Target: DUF1934 domain-containing protein from Bacillota, possibly a single domain of it.

Target sequence: MTDVRDNIILYITGLHSTGADNDSVEMIHAGRYFSKNGRHYIKYQESLDDGVVTDNMIKISPGEVEIVRKGPVTTSMLFTIGEKNISYYDTPFGSLMMGIDTSDLCITESESEILVDISYAIEMNGSCATQSHVVIKVIDDEKD

Starting nanobody, numbered sequentially rather than by an antibody scheme: EVQLVESGGGLVQAGGSLRLSCVASGISLRNHLLAWYRQPPGNERDWVATILQGAALYADSVKGRFTVSRDNAKNTLYLQMNSLEPEDTATYYCWDYNTKIWGQGTLVTVSS

The predicted pose of the binder on its target:
């Protein structure tokens, strides 16, 4: 029922393009893994230089990935294959509509590795789309 | 304890450039929806630009002249302002939609 791994390495690589711009920065985190009801959960922390800690979770299920970050506020990015997930943000001057349009979401699993490859676009008030590509790799670090 | 602190403002001649910075403390800006606003003297705050990850949206008055960007490793939001005009004179504020917190502002004065 529940598979738990206390020592995993998480690699996150994002590419963002608005024309010729690219961002291929790779982030590396130590974390923990568990599974429940056919969904993978990856928990990891990020720390800032000032000692602030963000508690993060990546939820991976067939056709859907959610990245939740918990700090002084909680944020979430939801990727659902073939769908545009809409969020509204209040501003002092009106409401901003944000859309995440997931065009491809591929999950590859093995005994010691999960690889997630997401292609998506970001829209703001129905305009300004950036094509983005995010790779999430989870490796069991219990060997050696 | 969450703070946004702008810097980089100053006096510049028309046609010049400035880069503004907004450094966060007490919170990570990663995956936050962030914006620049400006308040011209005696006027309301006007939207300038909004960014999520690498996706950006600009007010018509600044398109092609201003570029918003972010450096998550430095927990910093930037605004590169080129081809400045006297009408760009304002106090510039960073805004975080997720925390609903403003920075203190940095004054930009563009002389003719």
């Amino acid at each position: 029922m529940t598979d738990v791994r206390d020592n995993i390495i998480l690699y996150i690589t994002g590419l963002h393009s608005t024309g010729a711009d690219n961002d291929s920065v790779e982030m590396i985190h130590a974390g923990r893994y568990f599974s429940k009801n056919g969904r993978h959960y990856i928990k990891y922390q990020e720390s800032l230089d000032d000692g602030v800690v963000t508690d993060n979770m990546i939820k991976i299920s067939p056709g859907e990935v959610e990245i939740v970050r918990k700090g002084p506020v909680t944020t979430s990015m939801l990727f659902t294959i073939g769908e545009k997930n809409i969020s509204y943000y209040d501003t002092p001057f009106g409401s901003l509509m944000m859309g995440i349009d997931t065009s491809d979401l591929c999950i590859t699993e093995s005994e010691s590795e999960i690889l997630v490859d997401i292609s998506y676009a970001i829209e703001m008030n129905g305009s300004c789309a950036t094509q983005s590509h995010v790779v999430i790799k989870v490796i069991d670090d219990e060997k050696d | 304890e969450v703070q946004l602190v702008e810097s980089g403002g100053g006096l510049v001649q028309a046609g010049g450039s400035l880069r503004l910075s907004c450094v966060a403390s007490g919170i990570s800006l990663r995956n936050h929806l962030l914006a620049w606003y400006r308040q011209p003297p005696g006027n309301e705050r006007d939207w300038v630009a909004t960014i999520l990850q690498g996706a950006a949206l600009y007010a018509d008055s600044v398109k092609g002249r201003f570029t918003v960007s972010r450096d998550n490793a430095k927990n910093t939001l930037y605004l590169q302002m080129n081809s400045l005009e006297p009408e760009d004179t304002a106090t510039y504020y960073c805004w975080d939609y997720n925390t609903k917190i403003w920075g203190q502002g940095t004054l930009v004065t563009v002389s003719s």

All structures and outcomes here are computed, and none has been measured.

## Trial 1: position 57

L to M at position 57: a better binder, by prediction, than the starting design. This CDR2 residue lies against target M124 before and after the edit, while binder W95 loses its contact with target P92. The flexible methionine may fit M124 more comfortably, but the contacts do not explain the gain. The variant becomes the reference, meaning the best design so far, on which the next trial is built.

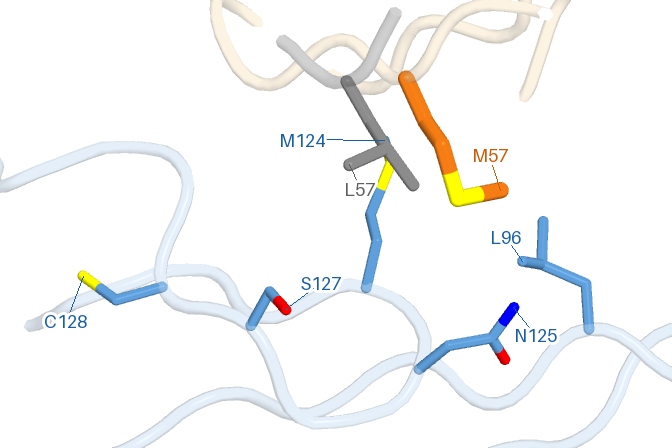
L to M at position 57 near target L96 and M124, with the old side chain in gray, the new one in orange and target residues in blue. Each close-up shows one of several predicted models, with close polar atoms joined by dashes; the discussion ignores those that don't recur across predictions.

## Trial 2: positions 26, 31 and 51

Put simply, G to M at position 26, N to W at position 31 and I to M at position 51 are together predicted to make the binder stick less tightly. In CDR1, M26 settles against target D50 and V52, with a backbone hydrogen bond to D50. W31 keeps target R69 but trades M77 for I67 and F79. M51, in CDR2, finds no stable partner.

The binder shifts, and its Q53 loses both target M77 and a hydrogen bond to target Y120. Making room for the tryptophan may be responsible, though no edit is isolated. The reference stays.

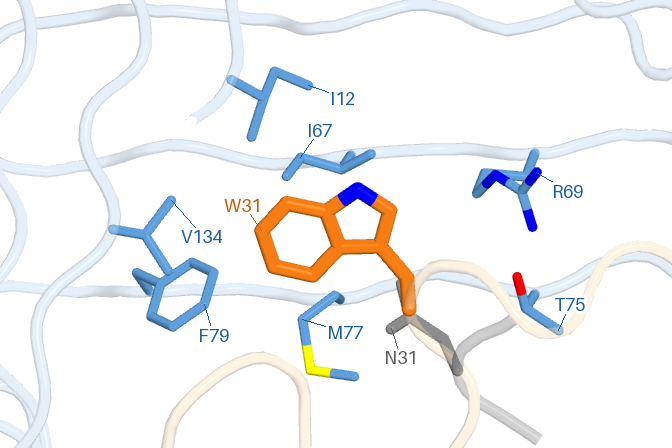
N to W at position 31, with target I67, R69, M77 and F79.

## Trial 3: position 54

Following G to W at position 54, the target is predicted to be bound far worse than by the reference. The CDR2 glycine only grazes target T130, and with tryptophan there the complex cannot be modelled reliably. A large, rigid ring probably does not fit this part of the loop against the target. The edit is dropped.

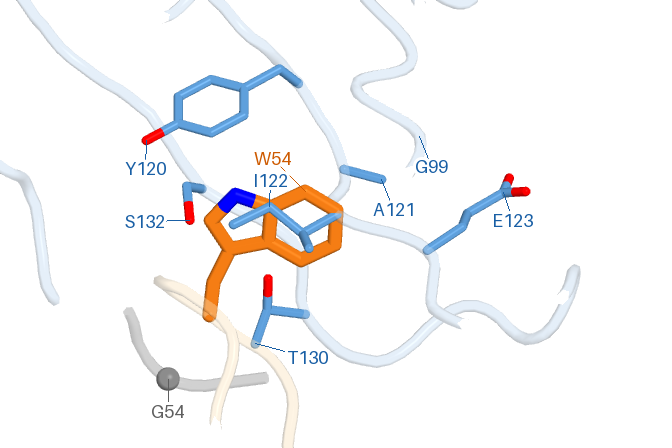
G to W at position 54, with the variant laid onto the earlier design's pose near target Y120, I122 and T130.

## Trial 4: positions 26 and 53

The variant with G to V at position 26 and Q to K at position 53 is predicted to bind far less strongly than the reference. No dependable binding arrangement emerges. In the reference, binder G26 only skims the target, whereas Q53 rests on target M77 and I122 and hydrogen-bonds to Y120. A positive charge may suit that largely nonpolar site poorly, but the branched valine could also distort CDR1. Neither edit is kept.

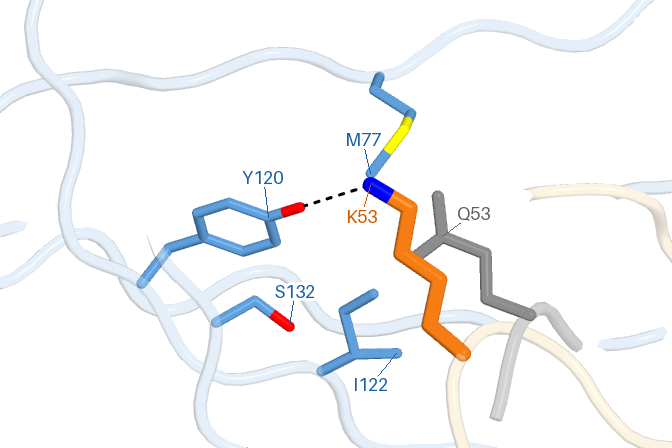
Q to K at position 53, with target M77, Y120 and I122.

## Trial 5: positions 31 and 54

With the reference as the baseline, N to D at position 31 and G to Q at position 54 raise predicted affinity. Binder D31 keeps the asparagine's contacts with target R69 and M77 and adds a salt bridge to R69, supplying a complementary charge with almost no change in shape. Binder Q54 reaches target H16, lying against it and forming a hydrogen bond.

Either addition could account for the gain. Position 54 evidently accepts a slender polar side chain, so the trouble with tryptophan was probably its bulk. Both edits enter the reference.

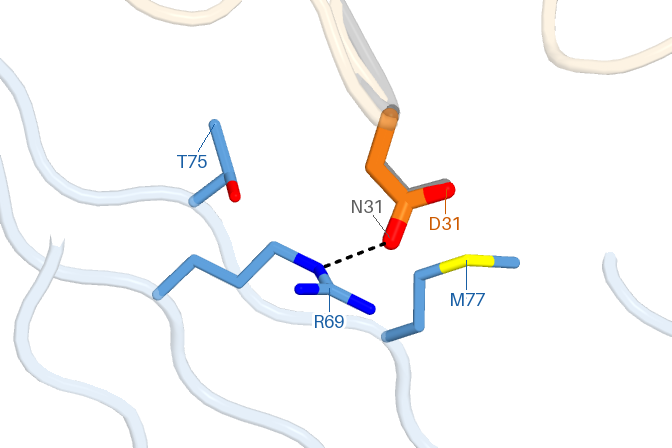
N to D at position 31, with target R69, T75 and M77.

## Trial 6: position 52

L to G at position 52 leaves the binder's predicted hold on the target far looser than that of the reference. The CDR2 leucine sits on target M98 and I122, and without it no reliable complex is obtained. Glycine probably leaves a gap over this hydrophobic patch and may also loosen the loop. Leucine is retained.

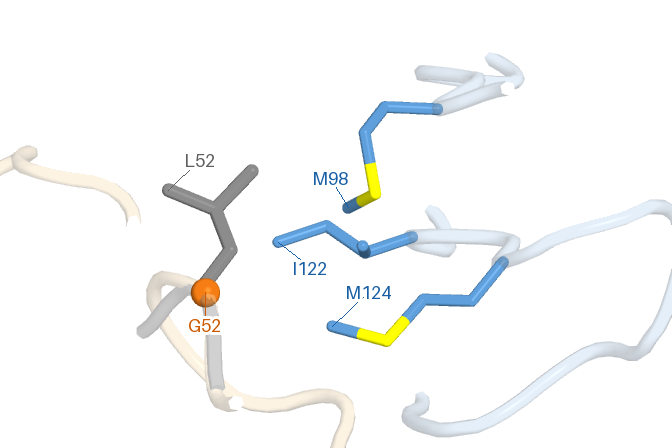
L to G at position 52, with the variant laid onto the earlier design's pose near target M98, I122 and M124.

## Trial 7: position 26

G to F at position 26: essentially no change in predicted binding. Like the glycine, the phenylalanine only brushes target D50, V52 and P72. This position seems to lie at the rim of the interface, where a ring has room but little to bury itself against. The reference is unchanged.

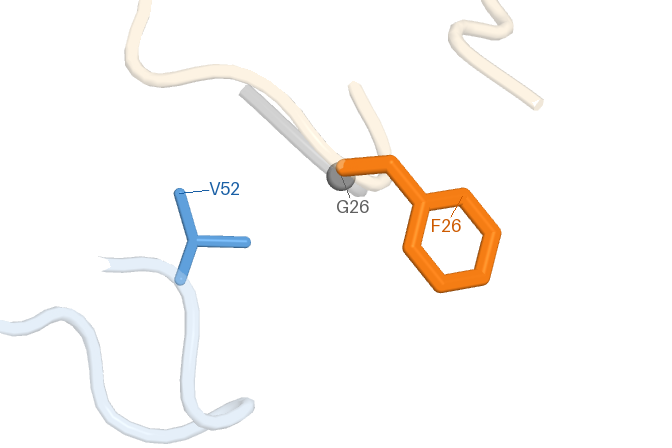
G to F at position 26, with target V52.

## Trial 8: positions 30 and 51

Put simply, R to Q at position 30 with I to M at position 51 makes the modelled binder stick less tightly. Binder R30, in CDR1, forms a salt bridge with target E46 while lying close to the like charge of target R69. Glutamine still touches R69 and hydrogen-bonds to target H16, but gives up the bridge. Binder position 51 hardly reaches target M124 with either side chain.

The bridge seems to be worth more than relief from the like charge, although an effect of M51 within the binder cannot be excluded. Both edits are discarded.

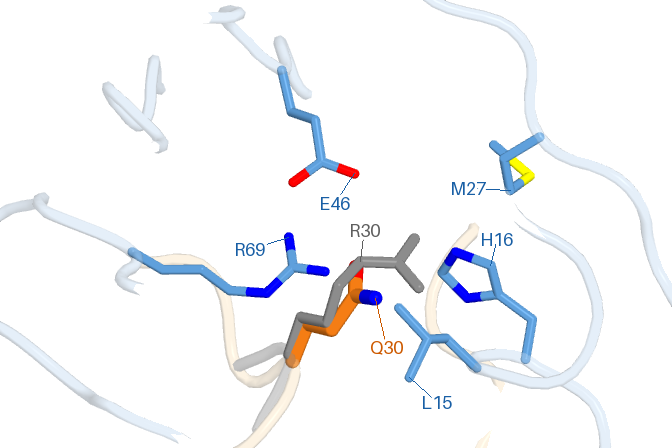
R to Q at position 30, with target H16, E46 and R69.

## Trial 9: position 52

Following L to F at position 52, the target is expected to be bound better than by the reference. Phenylalanine keeps the leucine's contacts with target M98 and I122 and extends to M77, while binder L33 loses touch with M98. Methionine side chains pack well against aromatic rings, and the larger residue probably covers the patch more fully. That reading also fits the large loss with glycine. F52 joins the reference.

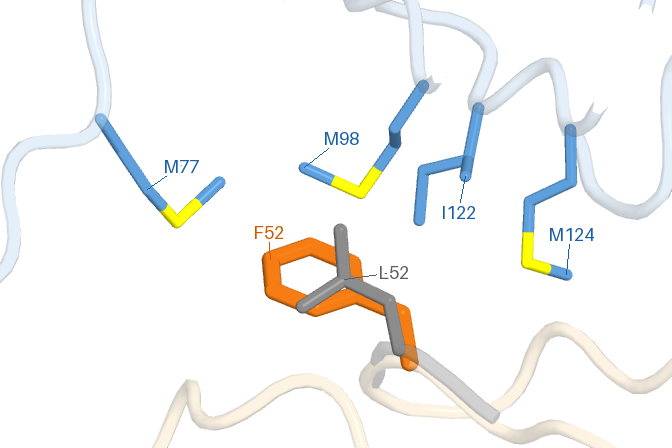
L to F at position 52, with target M77, M98 and I122.

## Trial 10: position 53

The variant with Q to E at position 53 is predicted to bind about as strongly as the reference. Glutamate preserves the hydrogen bond to target Y120 and the contact with I122, and now lies against Y120 in place of M77. Binder D31 also packs less against target R69. Both glutamine and glutamate can accept a hydrogen bond from a tyrosine hydroxyl, which may make them interchangeable here. The reference keeps Q53.

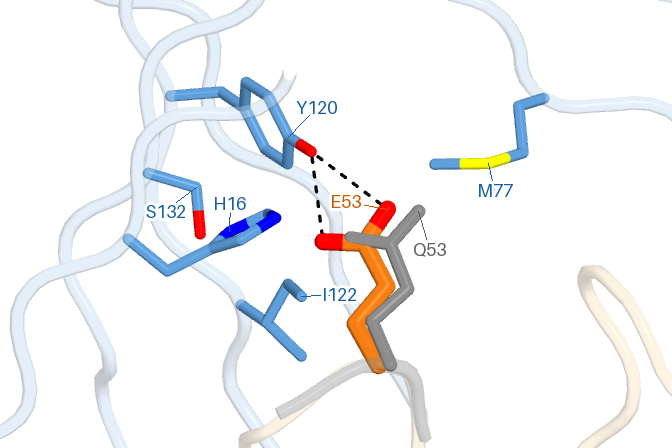
Q to E at position 53, with target M77, Y120 and I122.

## Trial 11: position 55

With the reference as the baseline, A to F at position 55 lowers predicted affinity. The CDR2 alanine fits against target I122, A129 and T130. Phenylalanine leaves T130 and spreads onto M124, S127 and C128.

Elsewhere, binder Q53 loses target I122, binder S28 replaces N75 against target L48, and binder G26 gains a backbone hydrogen bond to target D50. The ring may push the binder out of a close fit, costing more than its extra contacts return. Alanine stays.

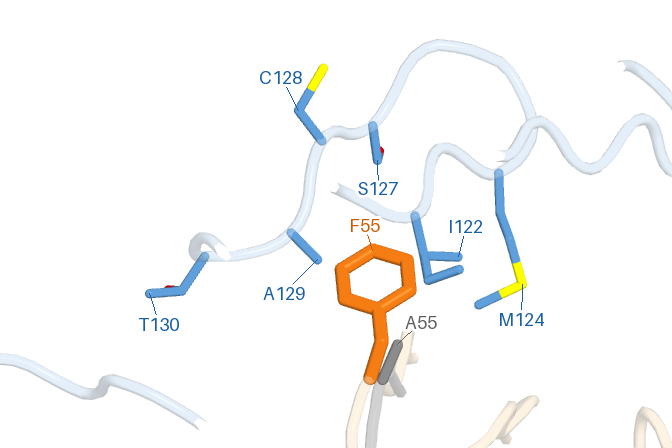
A to F at position 55, with target I122, M124, C128, A129 and T130.

## Trial 12: positions 27, 30 and 55

I to P at position 27, R to L at position 30 and A to V at position 55 leave the predicted hold far looser than that of the reference. Binder position 27, in CDR1, moves from target P72 to L48. Binder L30 loses the salt bridge to target E46 and the contact with M27, and scarcely reaches R69. Binder V55 keeps target I122 but exchanges A129 and T130 for M124.

The whole binder shifts, gaining contacts through M57 and N72 and losing others through Q53, N75 and Y97. A proline-constrained loop, the missing charge and crowding at position 55 could each contribute. None of the edits is kept.

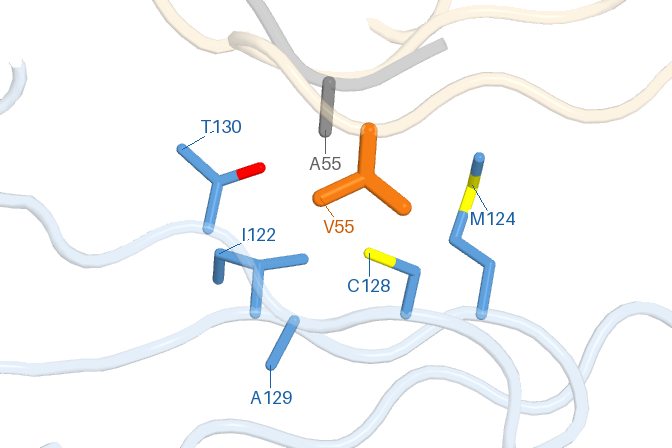
A to V at position 55, with target I122, M124, A129 and T130.

## Trial 13: positions 26, 27 and 31

G to D at position 26, I to A at position 27 and D to E at position 31: a far worse binder in the prediction. Binder D26 hovers near target L48 and the acidic D49 and D50, where repulsion is plausible. A27 loses the isoleucine's contact with target P72, and E31 has no lasting partner where aspartate met target R69.

The unedited binder R30 also loses target E46 and R69. CDR1 appears to disengage as a whole, and new contacts from binder Q53, Q54 and W95 do not make up for it. The reference stands.

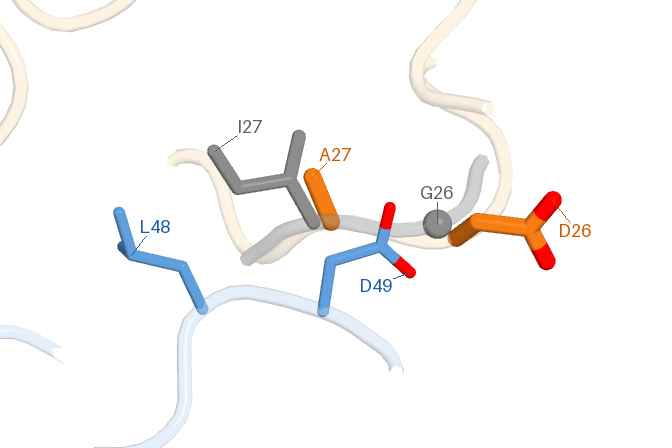
I to A at position 27 and G to D at position 26, with the old binder laid onto the new pose near target L48 and D49.

## Trial 14: positions 30 and 53

Put simply, R to M at position 30 and Q to M at position 53 are expected to make the binder stick less tightly. Binder M30 lies against target M27, E46 and R69, and binder M53 against target M77, Y120 and I122. Both occupy the old sites, but the salt bridge to E46 and the hydrogen bond to Y120 are gone.

Binder I27 and W95 gain contacts, and W102 loses target P92. Packing alone seems unable to replace the polar interactions, though the two losses cannot be weighed separately. Neither edit is carried forward.

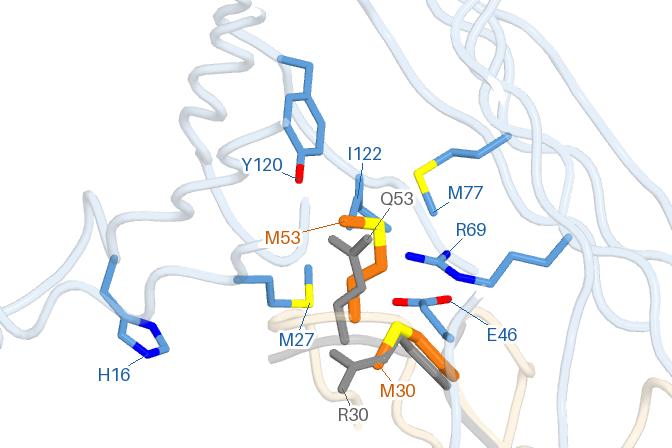
Q to M at position 53 and R to M at position 30, with target M27, E46, R69, M77, Y120 and I122.

## Trial 15: positions 50 and 52

Following T to Q at position 50 and F to L at position 52, the target is predicted to be bound worse than by the reference. Binder Q50, in CDR2, presses on target L96 and M124, which threonine only grazed. L52 gives up target M77, binder L33 regains target M98, and binder W102 loses target P92.

Undoing the gain of trial 9 could be explanation enough, though a polar amide against nonpolar residues may add to the cost. The reference keeps T50 and F52.

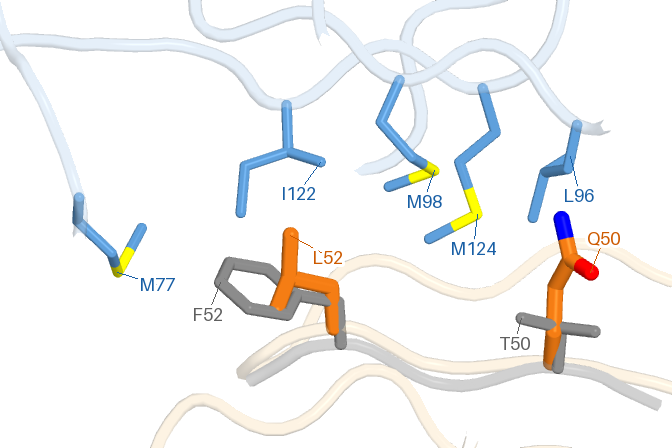
F to L at position 52 and T to Q at position 50, with target M77, L96, M98 and M124.

## Trial 16: position 97

The variant with Y to I at position 97 is computed to bind about as strongly as the reference. The CDR3 tyrosine touches target Y89, T91 and L96, while isoleucine reaches only Y89. Binder W95 picks up T91, and framework residues R45 and W102 of the binder lose target F93. A nonpolar contact with Y89 may be all this position needs to supply. The edit is not adopted.

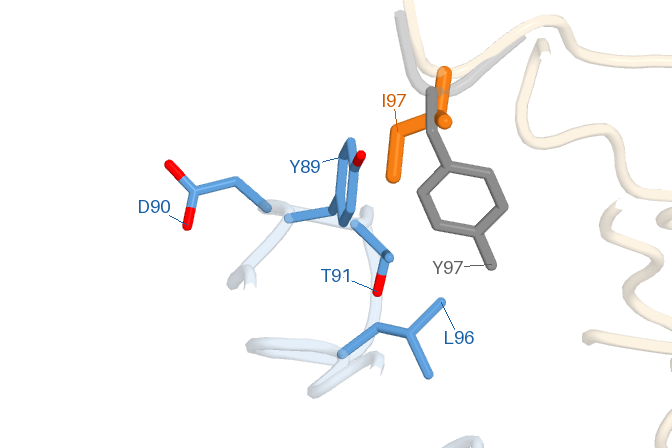
Y to I at position 97, with target Y89, T91 and L96.

## Trial 17: positions 33, 53 and 97

With the reference as the baseline, L to M at position 33, Q to E at position 53 and Y to L at position 97 raise predicted affinity. Binder M33, in CDR1, keeps target Y89 and L96 and extends to M98 and M124. E53 holds the hydrogen bond to target Y120 but leaves M77 and I122. L97 retains only target Y89, much as isoleucine did. Binder Y37, M57 and W95 gain target P92, L96 and T91 respectively, while binder R45 and W102 lose target F93.

Since E53 and the similar I97 each made little difference alone, the longer reach of M33 is a plausible source of the gain, but it is not tested by itself. All three edits enter the reference.

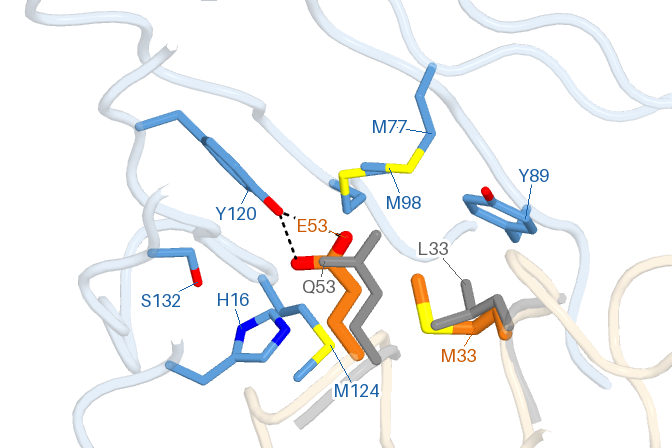
L to M at position 33 and Q to E at position 53, with target Y89, M98, Y120 and M124.

## Trial 18: position 31

D to S at position 31 leaves the predicted hold about as it is in the reference. Serine hydrogen-bonds to target R69, replacing the aspartate's salt bridge and its packing on R69 and M77. Binder E53 moves from target Y120 to I122, losing its hydrogen bond. A short polar partner for R69 therefore seems sufficient, and the Y120 hydrogen bond looks dispensable in this setting. The reference keeps D31.

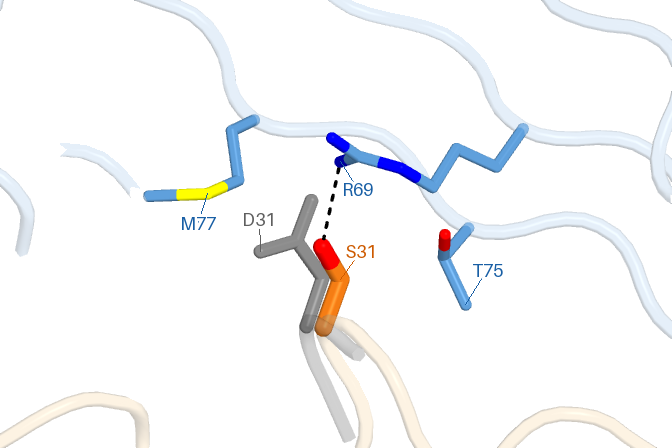
D to S at position 31, with target R69, T75 and M77.

## The best design and what the target favors

The best design comes from trial 17. It carries D31, M33, F52, E53, Q54, M57 and L97, and is predicted to bind far better than the starting nanobody, with a confidently modelled interface.

Final sequence: EVQLVESGGGLVQAGGSLRLSCVASGISLRDHMLAWYRQPPGNERDWVATIFEQAAMYADSVKGRFTVSRDNAKNTLYLQMNSLEPEDTATYYCWDLNTKIWGQGTLVTVSS

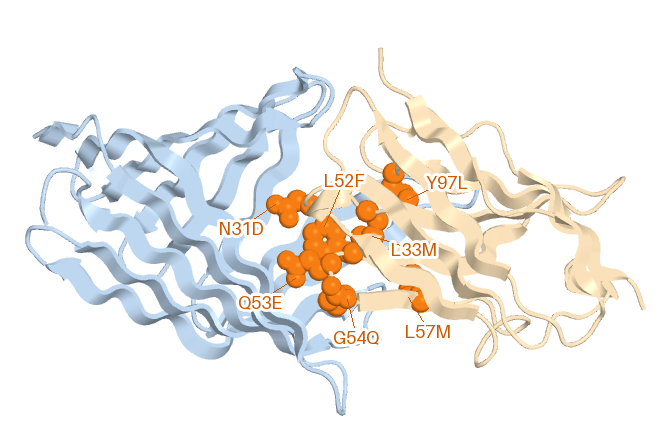
The whole final complex, with the target in pale blue, the binder in pale orange and the side chains that differ from the start as orange spheres.

The predictions favor good coverage of the hydrophobic surface formed by target M77, Y89, L96, M98, I122 and M124. The clearest evidence is at binder position 52, where phenylalanine outperforms leucine and glycine is very costly. Methionine is favored at binder position 57 and probably at 33, and position 97 accepts an aliphatic residue against target Y89. Binder Y37, W95 and W102 cover target T91 to F93, and I27 rests on target P72.

Around that surface, the predictions favor matched polar partners. These are arginine at binder position 30 for target E46, aspartate or serine at 31 for target R69, glutamine or glutamate at 53 near target Y120, and glutamine at 54 against target H16.

They disfavor bulky rings at binder positions 54 and 55, with alanine the best residue tried at 55. Every variant that replaces binder R30 or I27, lengthens residue 31, or puts lysine or methionine at 53 also fares worse, although each carries other edits that may share the blame. A ring at binder position 26 brings no predicted benefit, so added bulk seems to pay only where there is hydrophobic surface to cover and room to reach it.